User: The target is a D-Ala-D-Ala dipeptidase from Hymenobacter: MAAEPSAFSITTSAAEYRRYLLGNAEGEMLDVAKLIPGLVLDLRFATAQTLLGRPLYARARALLRRPVAEALQRVQATLSGWGLGLCLYDAYHPYSLTTELMCPPDKLVDPPWSHLPHTRGCAVGVGLIELASQRPLPLPTDFHEYQPATHSGYGQLPAHVLFNRSMLLAAMKQQGFANYPGEWWHYAHQRWADFSPLDISFEELG

The starting binder is a nanobody: EVQLVESGGGVVQPGGSLRLSCVASRITLDFSVMAWYRQTPGNQRDWLATIAPRGRTDYADSVKGRFTVSRDNAKNTVYLQMNSLRPEDTALYYCRDYLFDYWGQGTLVTVSS

Folding the sequences together gives this model.
């Protein structure tokens, strides 16, 4: 599946990561809950709501590379002018754990390239909330619920749901995010290929 | 529905050239790392070339110097220029999007006298 093992050199050492930052400060992984006022976190992979029926992370944090975190901050700022905000379901995944989330259980290979933006700190799973109530806005499905409405082009939805999905898309796209067409919530930032995948625990990142 | 559609395959004599195209719909290639693969009957797909969003390219040794990958983001298209074709280049050729892991259906290249 992967073209060459060395084609995406994985950073597995916190020391190597910190050394990289000395010449590449924008590669810093930031805690977006601290950076973004009003951000609601619902990190489902830190709960029992996974395919494995157990949390995938002992203590999850929402981490993103600096330019990606700052782009998400600008999305939140735009939405707040409408009385809305983001609900963050997912962000950085350590590379070694991504296989359990994103690959069929019978494959014994590196995760597919489609999962790399999360392991690079450059992708998010997001929904919308109303800031005043912190209640979720209606969107086509729940996070990681799979049916035809999960696809970003699915049109047989109530008008207010279509509007909410389009608002999210427009706000994210304005800040350099691309939607994964198979999942209305899944966005990858345009800088994803500039940073290597990481396999470093949330604690060691900072 | 997202589609990657390859075209430009055909029959060519050894030493000839072909240019393959891969056109995407319902997904932008602007941010994607794109790749070309080929497959012969009974074998797994072999990686040939990769092009990053900012233009960096990499090639398998078997095609270096003969194949060139390029992109035209305005046309949402990736190309594979194949020169100095050999009979062993006969295969079904696929493009692949690495950002979200989409594959095309393939275009057939036959190199024969």
């Amino acid at each position: 599946m992967a073209a060459e093992p060395s084609a995406f050199s994985i950073t597995t050492s916190a020391a190597e990561y910190r050394r990289y930052l000395l010449g590449n400060a924008e590669g810093e992984m930031l805690d977006v809950a601290k950076l973004i006022p009003g951000l609601v976190l619902d990190l489902r992979f830190a709960t029992a709501q996974t395919l494995l029926g157990r949390p995938l992370y002992a203590r999850a944090r929402a981490l993103l590379r600096r330019p990606v975190a700052e782009a998400l901050q600008r999305v939140q700022a735009t939405l707040s002018g409408w009385g809305l905000g983001l609900c963050l379901y997912d962000a950085y995944h350590p590379y070694s754990l991504t296989t359990e989330l994103m690959c069929p259980p019978d494959k014994l290979v590196d995760p597919p390239w489609s999962h790399l933006p999360h392991t690079r700190g450059c992708a998010v799973g997001v929904g919308l909330i109303e800031l005043a109530s912190q209640r979720p806005l209606p969107l086509p499905t729940d996070f990681h619920e799979y049916q035809p409405a999960t696809h970003s082009g699915y049109g047989q939805l109530p008008a207010h749901v279509l509007f909410n999905r389009s608002m999210l898309l427009a706000a994210m796209k304005q800040q350099g995010f691309a939607n994964y067409p198979g999942e209305w919530w899944h966005y990858a930032h345009q800088r994803w290929a500039d940073f290597s995948p990481l396999d470093i625990s949330f604690e060691e990142l900072g | 529905e997202v589609q990657l559609v390859e075209s430009g395959g055909g029959v060519v004599q050894p030493g000839g050239s072909l240019r393959l195209s891969c056109v995407a719909s319902r997904i932008t290639l602007d941010f994607s790392v794109m790749a070309w693969y080929r497959q012969t009957p009974g074998n797994q797909r072999d990686w040939l070339a990769t092009i990053a969003p900012r233009g960096r390219t990499d090639y398998a040794d078997s095609v270096k110097g003969r194949f060139t990958v390029s992109r035209d983001n305005a046309k949402n298209t990736v190309y594979l220029q194949m020169n100095s074709l050999r009979p062993e280049d006969t295969a079904l050729y696929y493009c692949r999007d690495y950002l979200f892991d989409y594959w095309g259906q393939g275009t057939l290249v036959t190199v024969s006298s």

Where do they meet?

Expert: The binder's CDR3 loop lies against target residues Asn179 to Pro181, Ala188 and Trp192, and also reaches Trp113 and Ser114. CDR1 and CDR2 gather around the target's helical stretch from Trp192 to Asp194. Numbering is sequential along each chain, without an antibody scheme. All structures and outcomes here are computed, and none is measured.

User: Call the best design so far the template. What about histidine in place of Arg54 and tryptophan in place of Tyr102? Arg54, in CDR2, forms a salt bridge with target Asp194, while Tyr102, in CDR3, touches target Tyr180 and Pro181.

Expert: This mutant is a poorer predicted binder, so the starting design remains the template. It cannot be placed reliably on the target, leaving the cause open.

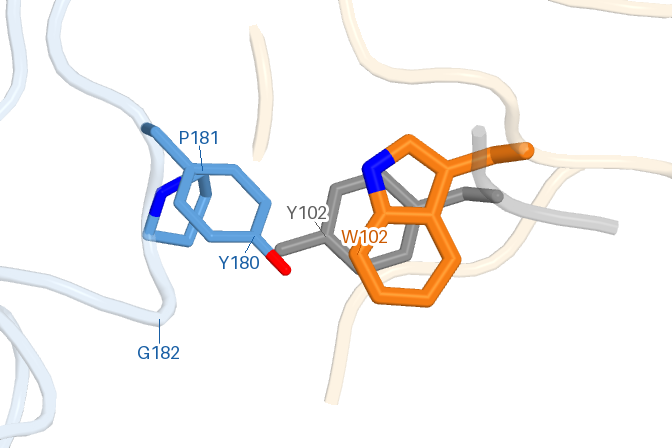
Tryptophan in place of binder Tyr102 near target Tyr180 and Pro181, with the old side chain gray, the new one orange and target residues blue. Each close-up shows one of several predicted models, with close polar atoms joined by dashes; the discussion ignores those that don't recur across predictions.

User: And isoleucine in place of Val33, which rests against target Trp192 from CDR1?

Expert: It is predicted to be tolerated, with no clear gain, and is not kept. Isoleucine also reaches target Ala193, and binder Asp101 picks up target Trp113, but these additions apparently matter little.

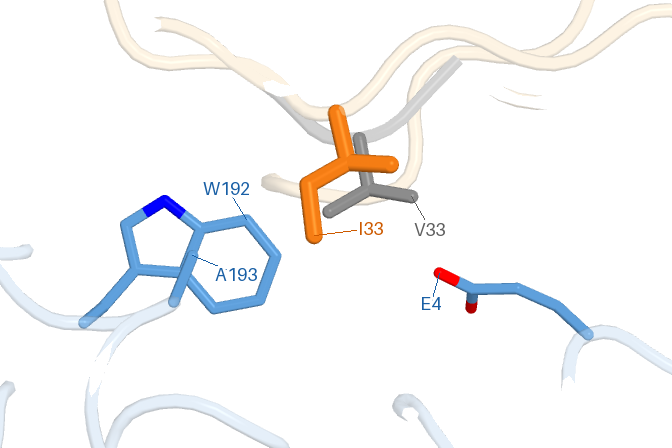
Isoleucine in place of binder Val33, beside target Trp192 and Ala193.

User: Phe100 in CDR3 lies against target Asn179, Tyr180, Pro181 and Ala188. What does tryptophan in its place do?

Expert: The mutant is predicted to bind more tightly and becomes the template. Trp100 keeps those partners and adds target His186. The larger ring probably covers this strand and loop surface more fully, although binder Pro53 loses target Ala193 and binder Tyr102 loses target Tyr180.

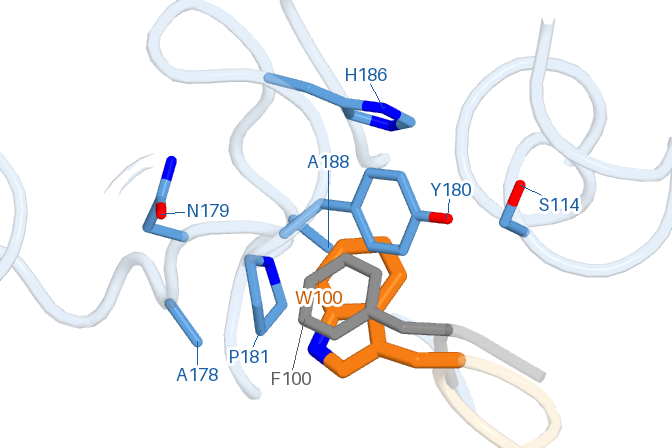
Tryptophan in place of binder Phe100, among target Asn179, Tyr180, His186 and Ala188.

User: In CDR1, how about asparagine in place of Arg26, which grazes target Pro181, with glutamate in place of Val33, next to target Trp192?

Expert: That scores below the template. Both positions keep their contacts, and binder Pro53 regains target Ala193. A carboxylate may be costly to shield from water beside the target's tryptophan, but neither replacement is tested alone.

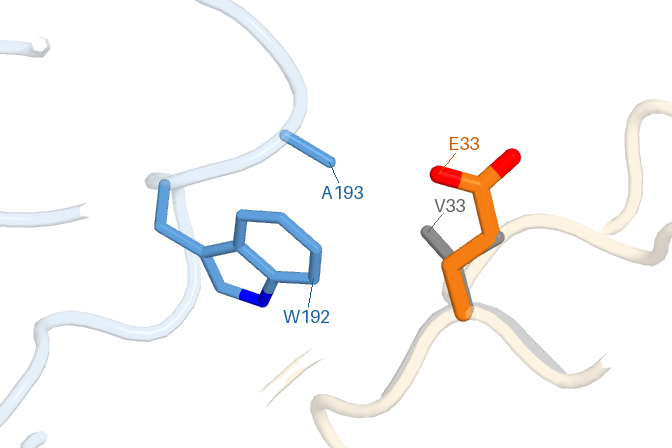
Glutamate in place of binder Val33, near target Trp192 and Ala193.

User: Consider valine in place of Thr50 and arginine in place of Asp101. Thr50, in CDR2, has no steady partner, and Asp101, in CDR3, touches target Trp113.

Expert: The pair is predicted to be advantageous, and both are carried forward. The binder shifts position. Val50 meets target Trp113, while Arg101 forms a salt bridge with target Asp110 and touches Leu116. The binder's framework Tyr37 trades a hydrogen bond to target Glu4 for bonds to Asp110 and the Val109 backbone, and binder Phe31 leaves target Gly176 and Phe177. Complementary charge and added nonpolar contact could both contribute.

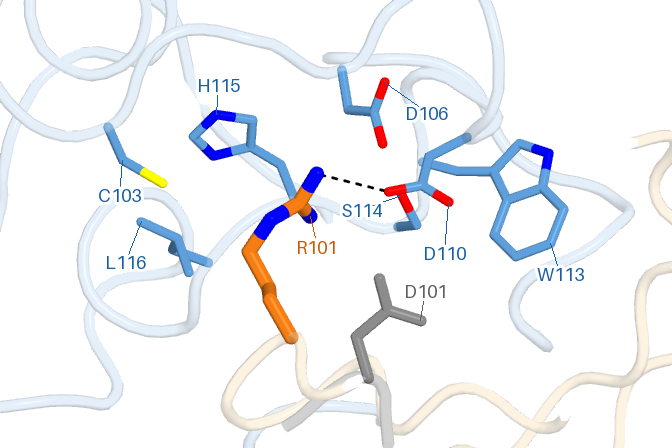
Arginine in place of binder Asp101, with target Asp110, Trp113 and Leu116.

User: What about aspartate in place of both Tyr98 and Leu99 in CDR3? The tyrosine contacts target Trp113 and Ser114, and the leucine contacts target Pro117 and Trp192.

Expert: This is predicted to be severely damaging, and no dependable bound arrangement emerges. Short, charged side chains probably suit these ring surfaces poorly, and target Asp110 nearby may repel them.

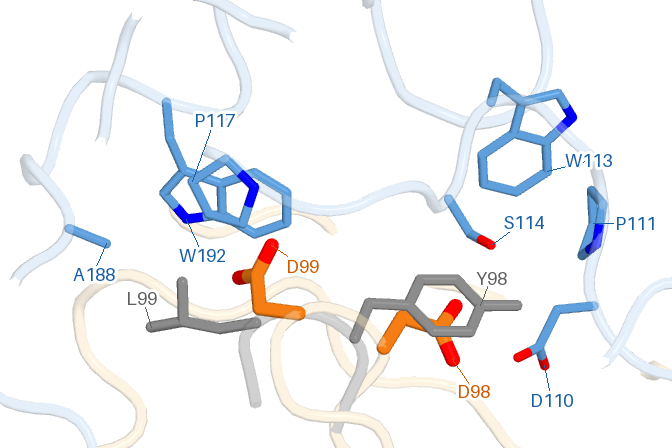
Aspartates in place of binder Tyr98 and Leu99, overlaid on the template's pose near target Trp113, Pro117 and Trp192.

User: And isoleucine in place of Arg56, with methionine in place of Leu99? Arg56, in CDR2, only brushes target Glu4, while Leu99 meets target Pro117 and Trp192.

Expert: This mutant scores above the template and takes over. Ile56 and binder Asp58 both reach target Phe8, while Met99 keeps Trp192 but not Pro117. Binder Phe31, Gln44 and Trp100 lose target Ala178, Leu108 and Pro181, respectively. Covering Phe8 with a nonpolar side chain may outweigh those losses, though the flexible methionine could also help.

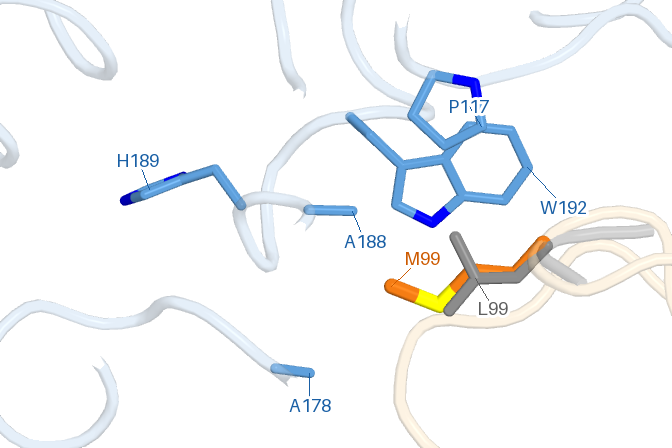
Methionine in place of binder Leu99, among target Pro117, Ala188 and Trp192.

User: Ile27 in CDR1 touches target Pro181, and Ile56 touches target Phe8. What happens with alanine in place of Ile27 and leucine in place of Ile56?

Expert: The mutant is predicted to bind much more weakly. Leu56 still meets Phe8, but Ala27 has no stable partner. Binder Val2 also loses Pro181, although Trp100 regains it, and binder Tyr102 loses target Tyr180. Shortening residue 27 plausibly loosens this patch, but the leucine may share the blame.

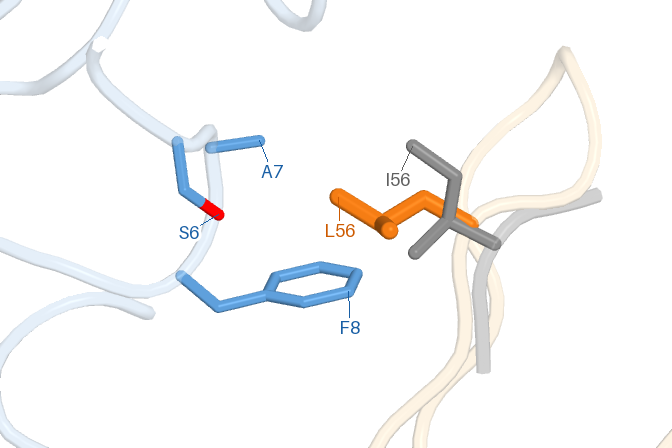
Leucine in place of binder Ile56, beside target Phe8.

User: How about aspartate in place of Ser32 with isoleucine in place of Val33? In CDR1, the serine skims target Trp192 and the valine rests against it.

Expert: This is a better predicted binder, and both replacements enter the template. Asp32 still only skims Trp192, Ile33 adds target Ala193, and binder Arg96 gains target Asp110. Isoleucine alone makes little difference in the starting design, so the aspartate or the altered surroundings may matter. The contacts do not settle which.

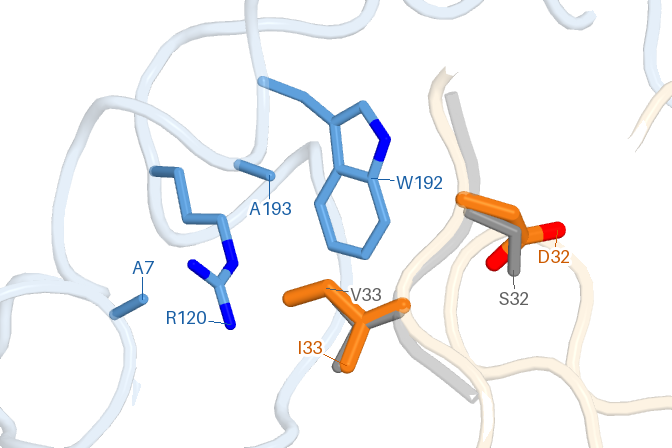
Aspartate and isoleucine in place of binder Ser32 and Val33, near target Arg120, Trp192 and Ala193.

User: What of aspartate in place of Tyr102, which lies against target Tyr180 in this template?

Expert: It scores far below the template. Asp102 hardly reaches Tyr180, and binder Arg96 loses its packing against target Asp110. A small carboxylate probably cannot substitute for contact between aromatic rings.

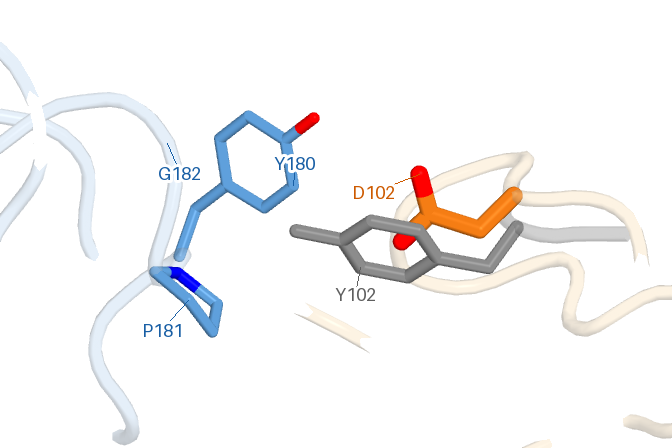
Aspartate in place of binder Tyr102, near target Tyr180 and Pro181.

User: And serine in place of Trp100, which now spans target Ala178, Asn179, Tyr180, His186 and Ala188?

Expert: That is predicted to be highly damaging, and the binder's placement becomes uncertain. Serine offers little of the ring's broad surface, suggesting that bulk here anchors the interface.

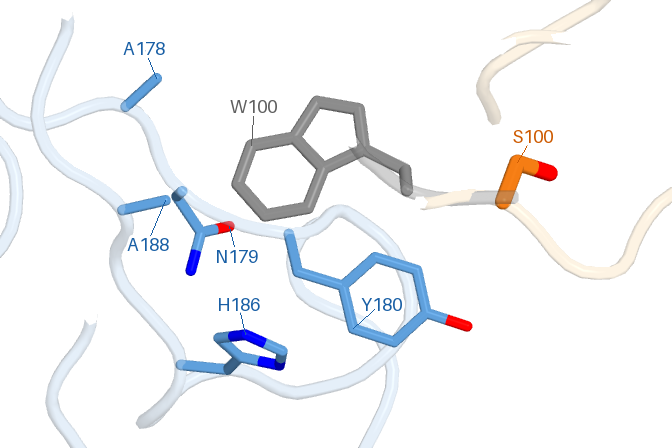
Serine in place of binder Trp100, overlaid on the template's pose beside target Tyr180, His186 and Ala188.

User: What about threonine in place of Ile56 and leucine in place of Tyr102, the partners of target Phe8 and Tyr180, respectively?

Expert: The mutant is predicted to bind more weakly. Thr56 retains Phe8, whereas Leu102 makes no lasting contact. Nonpolar character alone may be insufficient at 102, though the more polar threonine could also cost something.

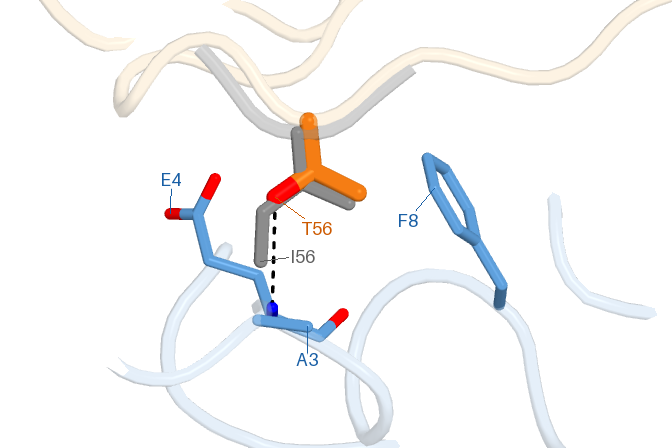
Threonine in place of binder Ile56, near target Glu4 and Phe8.

User: Phe31 in CDR1 touches target Gln190 and has a backbone hydrogen bond with target Trp192. How does tryptophan in its place fare alongside glutamate in place of Arg54, the partner of target Asp194?

Expert: This is a far poorer predicted binder, with no trustworthy placement. Glutamate may repel Asp194, or tryptophan may crowd its neighbors, but their effects cannot be separated.

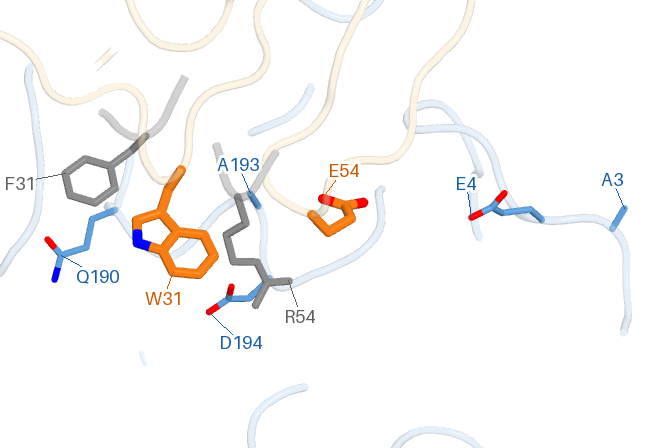
Tryptophan and glutamate in place of binder Phe31 and Arg54, with target Gln190 and Asp194.

User: Suppose threonine goes in place of Phe31, beside target Gln190, and glutamine in place of Trp100, on the target patch around Tyr180 and His186?

Expert: The mutant scores far below the template, and its contacts cannot be assigned reliably. Removing the tryptophan ring could be enough, judging from serine at 100, so this says little about threonine.

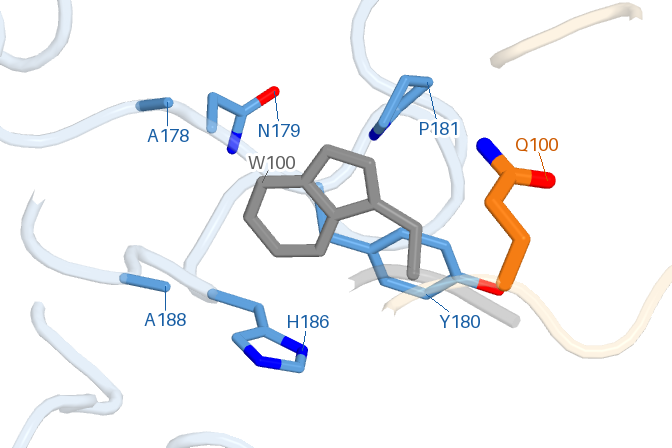
Glutamine in place of binder Trp100, among target Asn179, Tyr180 and His186.

User: And tyrosine in place of Phe31, next to target Gln190, with valine in place of Ile33, which touches target Trp192 and Ala193?

Expert: The pair is predicted to be tolerated, scoring about level, and the template stays. Tyr31 keeps the old contacts and adds a hydrogen bond to Gln190, while Val33 gives up Ala193. The effects may each be small, or may cancel.

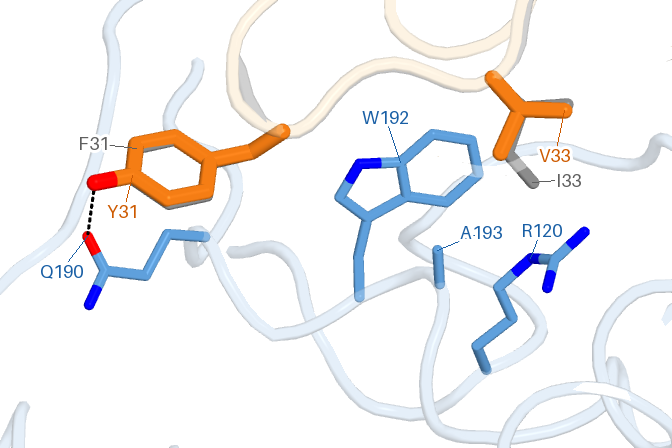
Tyrosine and valine in place of binder Phe31 and Ile33, near target Gln190, Trp192 and Ala193.

User: What about arginine in place of Ile56, on target Phe8, plus asparagine in place of Trp100, on the target's Tyr180 and His186 patch?

Expert: This mutant is predicted to bind far more weakly and has no well-defined position on the target. Another small polar residue at 100 is the likely cause, possibly compounded by losing isoleucine against Phe8.

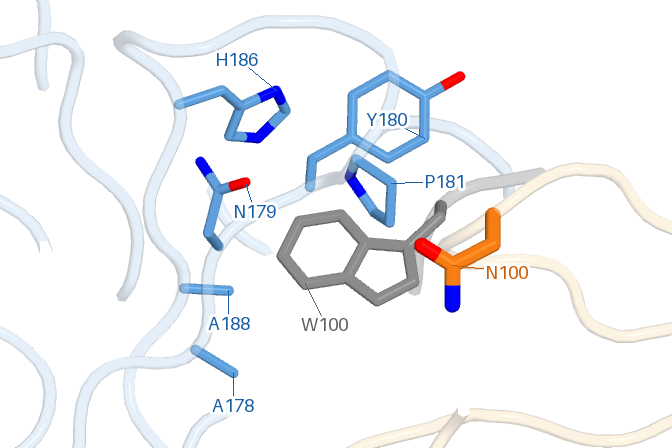
Asparagine in place of binder Trp100, beside target Tyr180, His186 and Ala188.

User: How does serine in place of Arg54 do? The arginine pairs with target Asp194.

Expert: It scores about the same as the template and is not adopted. Ser54 has no consistent partner, so the salt bridge appears dispensable, perhaps because water satisfies those charges nearly as well. Its loss alone therefore seems unlikely to explain the mutants carrying histidine or glutamate here.

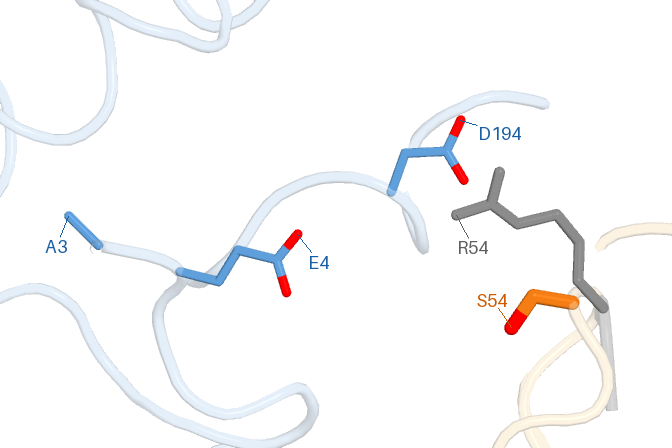
Serine in place of binder Arg54, near target Glu4 and Asp194.

User: And leucine in place of Tyr98, which lies against target Trp113 and Ser114?

Expert: That is predicted to be strongly damaging. Leu98 keeps Ser114 but loses Trp113. Binder Met99 also loses target Ala188, and binder Arg101 loses its salt bridge to target Asp110. The flat tyrosine ring probably both covers Trp113 and positions the neighboring CDR3 residues.

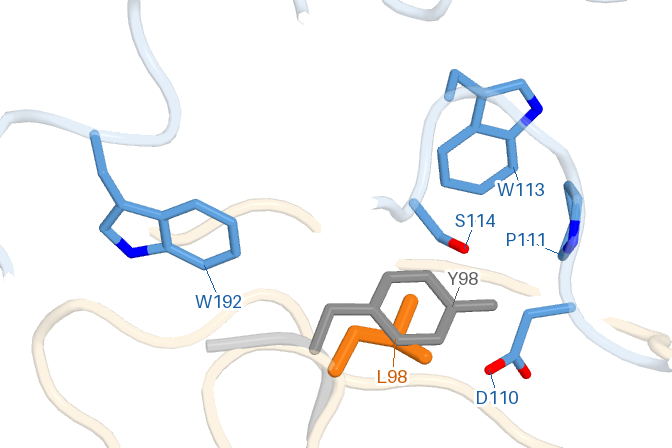
Leucine in place of binder Tyr98, with target Asp110, Trp113 and Ser114.

User: Which design is best overall?

Expert: The current template, a far better predicted binder than the start, carries the replacements Asp32, Ile33, Val50, Ile56, Met99, Trp100 and Arg101. Its sequence is: EVQLVESGGGVVQPGGSLRLSCVASRITLDFDIMAWYRQTPGNQRDWLAVIAPRGITDYADSVKGRFTVSRDNAKNTVYLQMNSLRPEDTALYYCRDYMWRYWGQGTLVTVSS

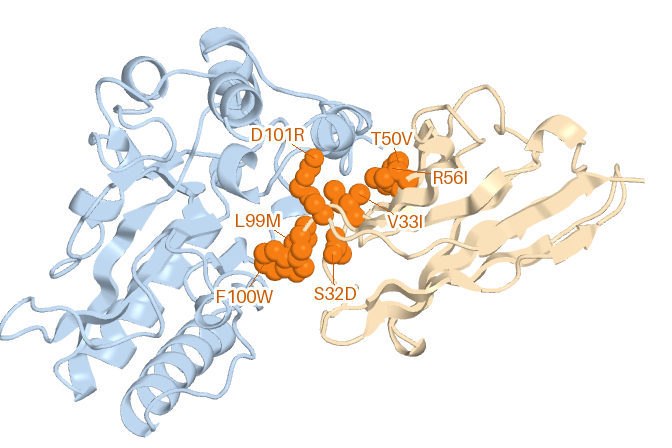
The final complex, with the target pale blue, the binder pale orange and side chains that differ from the start as orange spheres.

User: What does this target want from a binder?

Expert: The predictions favor an aromatic CDR3 at the center of a confidently modelled interface. The clearest evidence supports Tyr98 against target Trp113, Trp100 across the target's Tyr180 and His186 patch, and Tyr102 beside target Tyr180.

Around these, they favor nonpolar side chains: Ile27 on target Pro181, Val50 and Ile56 around target Phe8, and Met99 and either isoleucine or valine at 33 on target Trp192. Arg101 supplies a positive charge opposite target Asp110. Most of these preferences, like Asp32, come from paired replacements and are less certain individually. Binder position 31 appears to accept phenylalanine or tyrosine, and 54 can do without its salt bridge.

The predictions argue against small polar residues at 100, aspartate at 102 and even leucine at 98. More tentatively, they disfavor shortening Ile27 or putting acids at 33 and 99, where the binder meets the target's Trp192.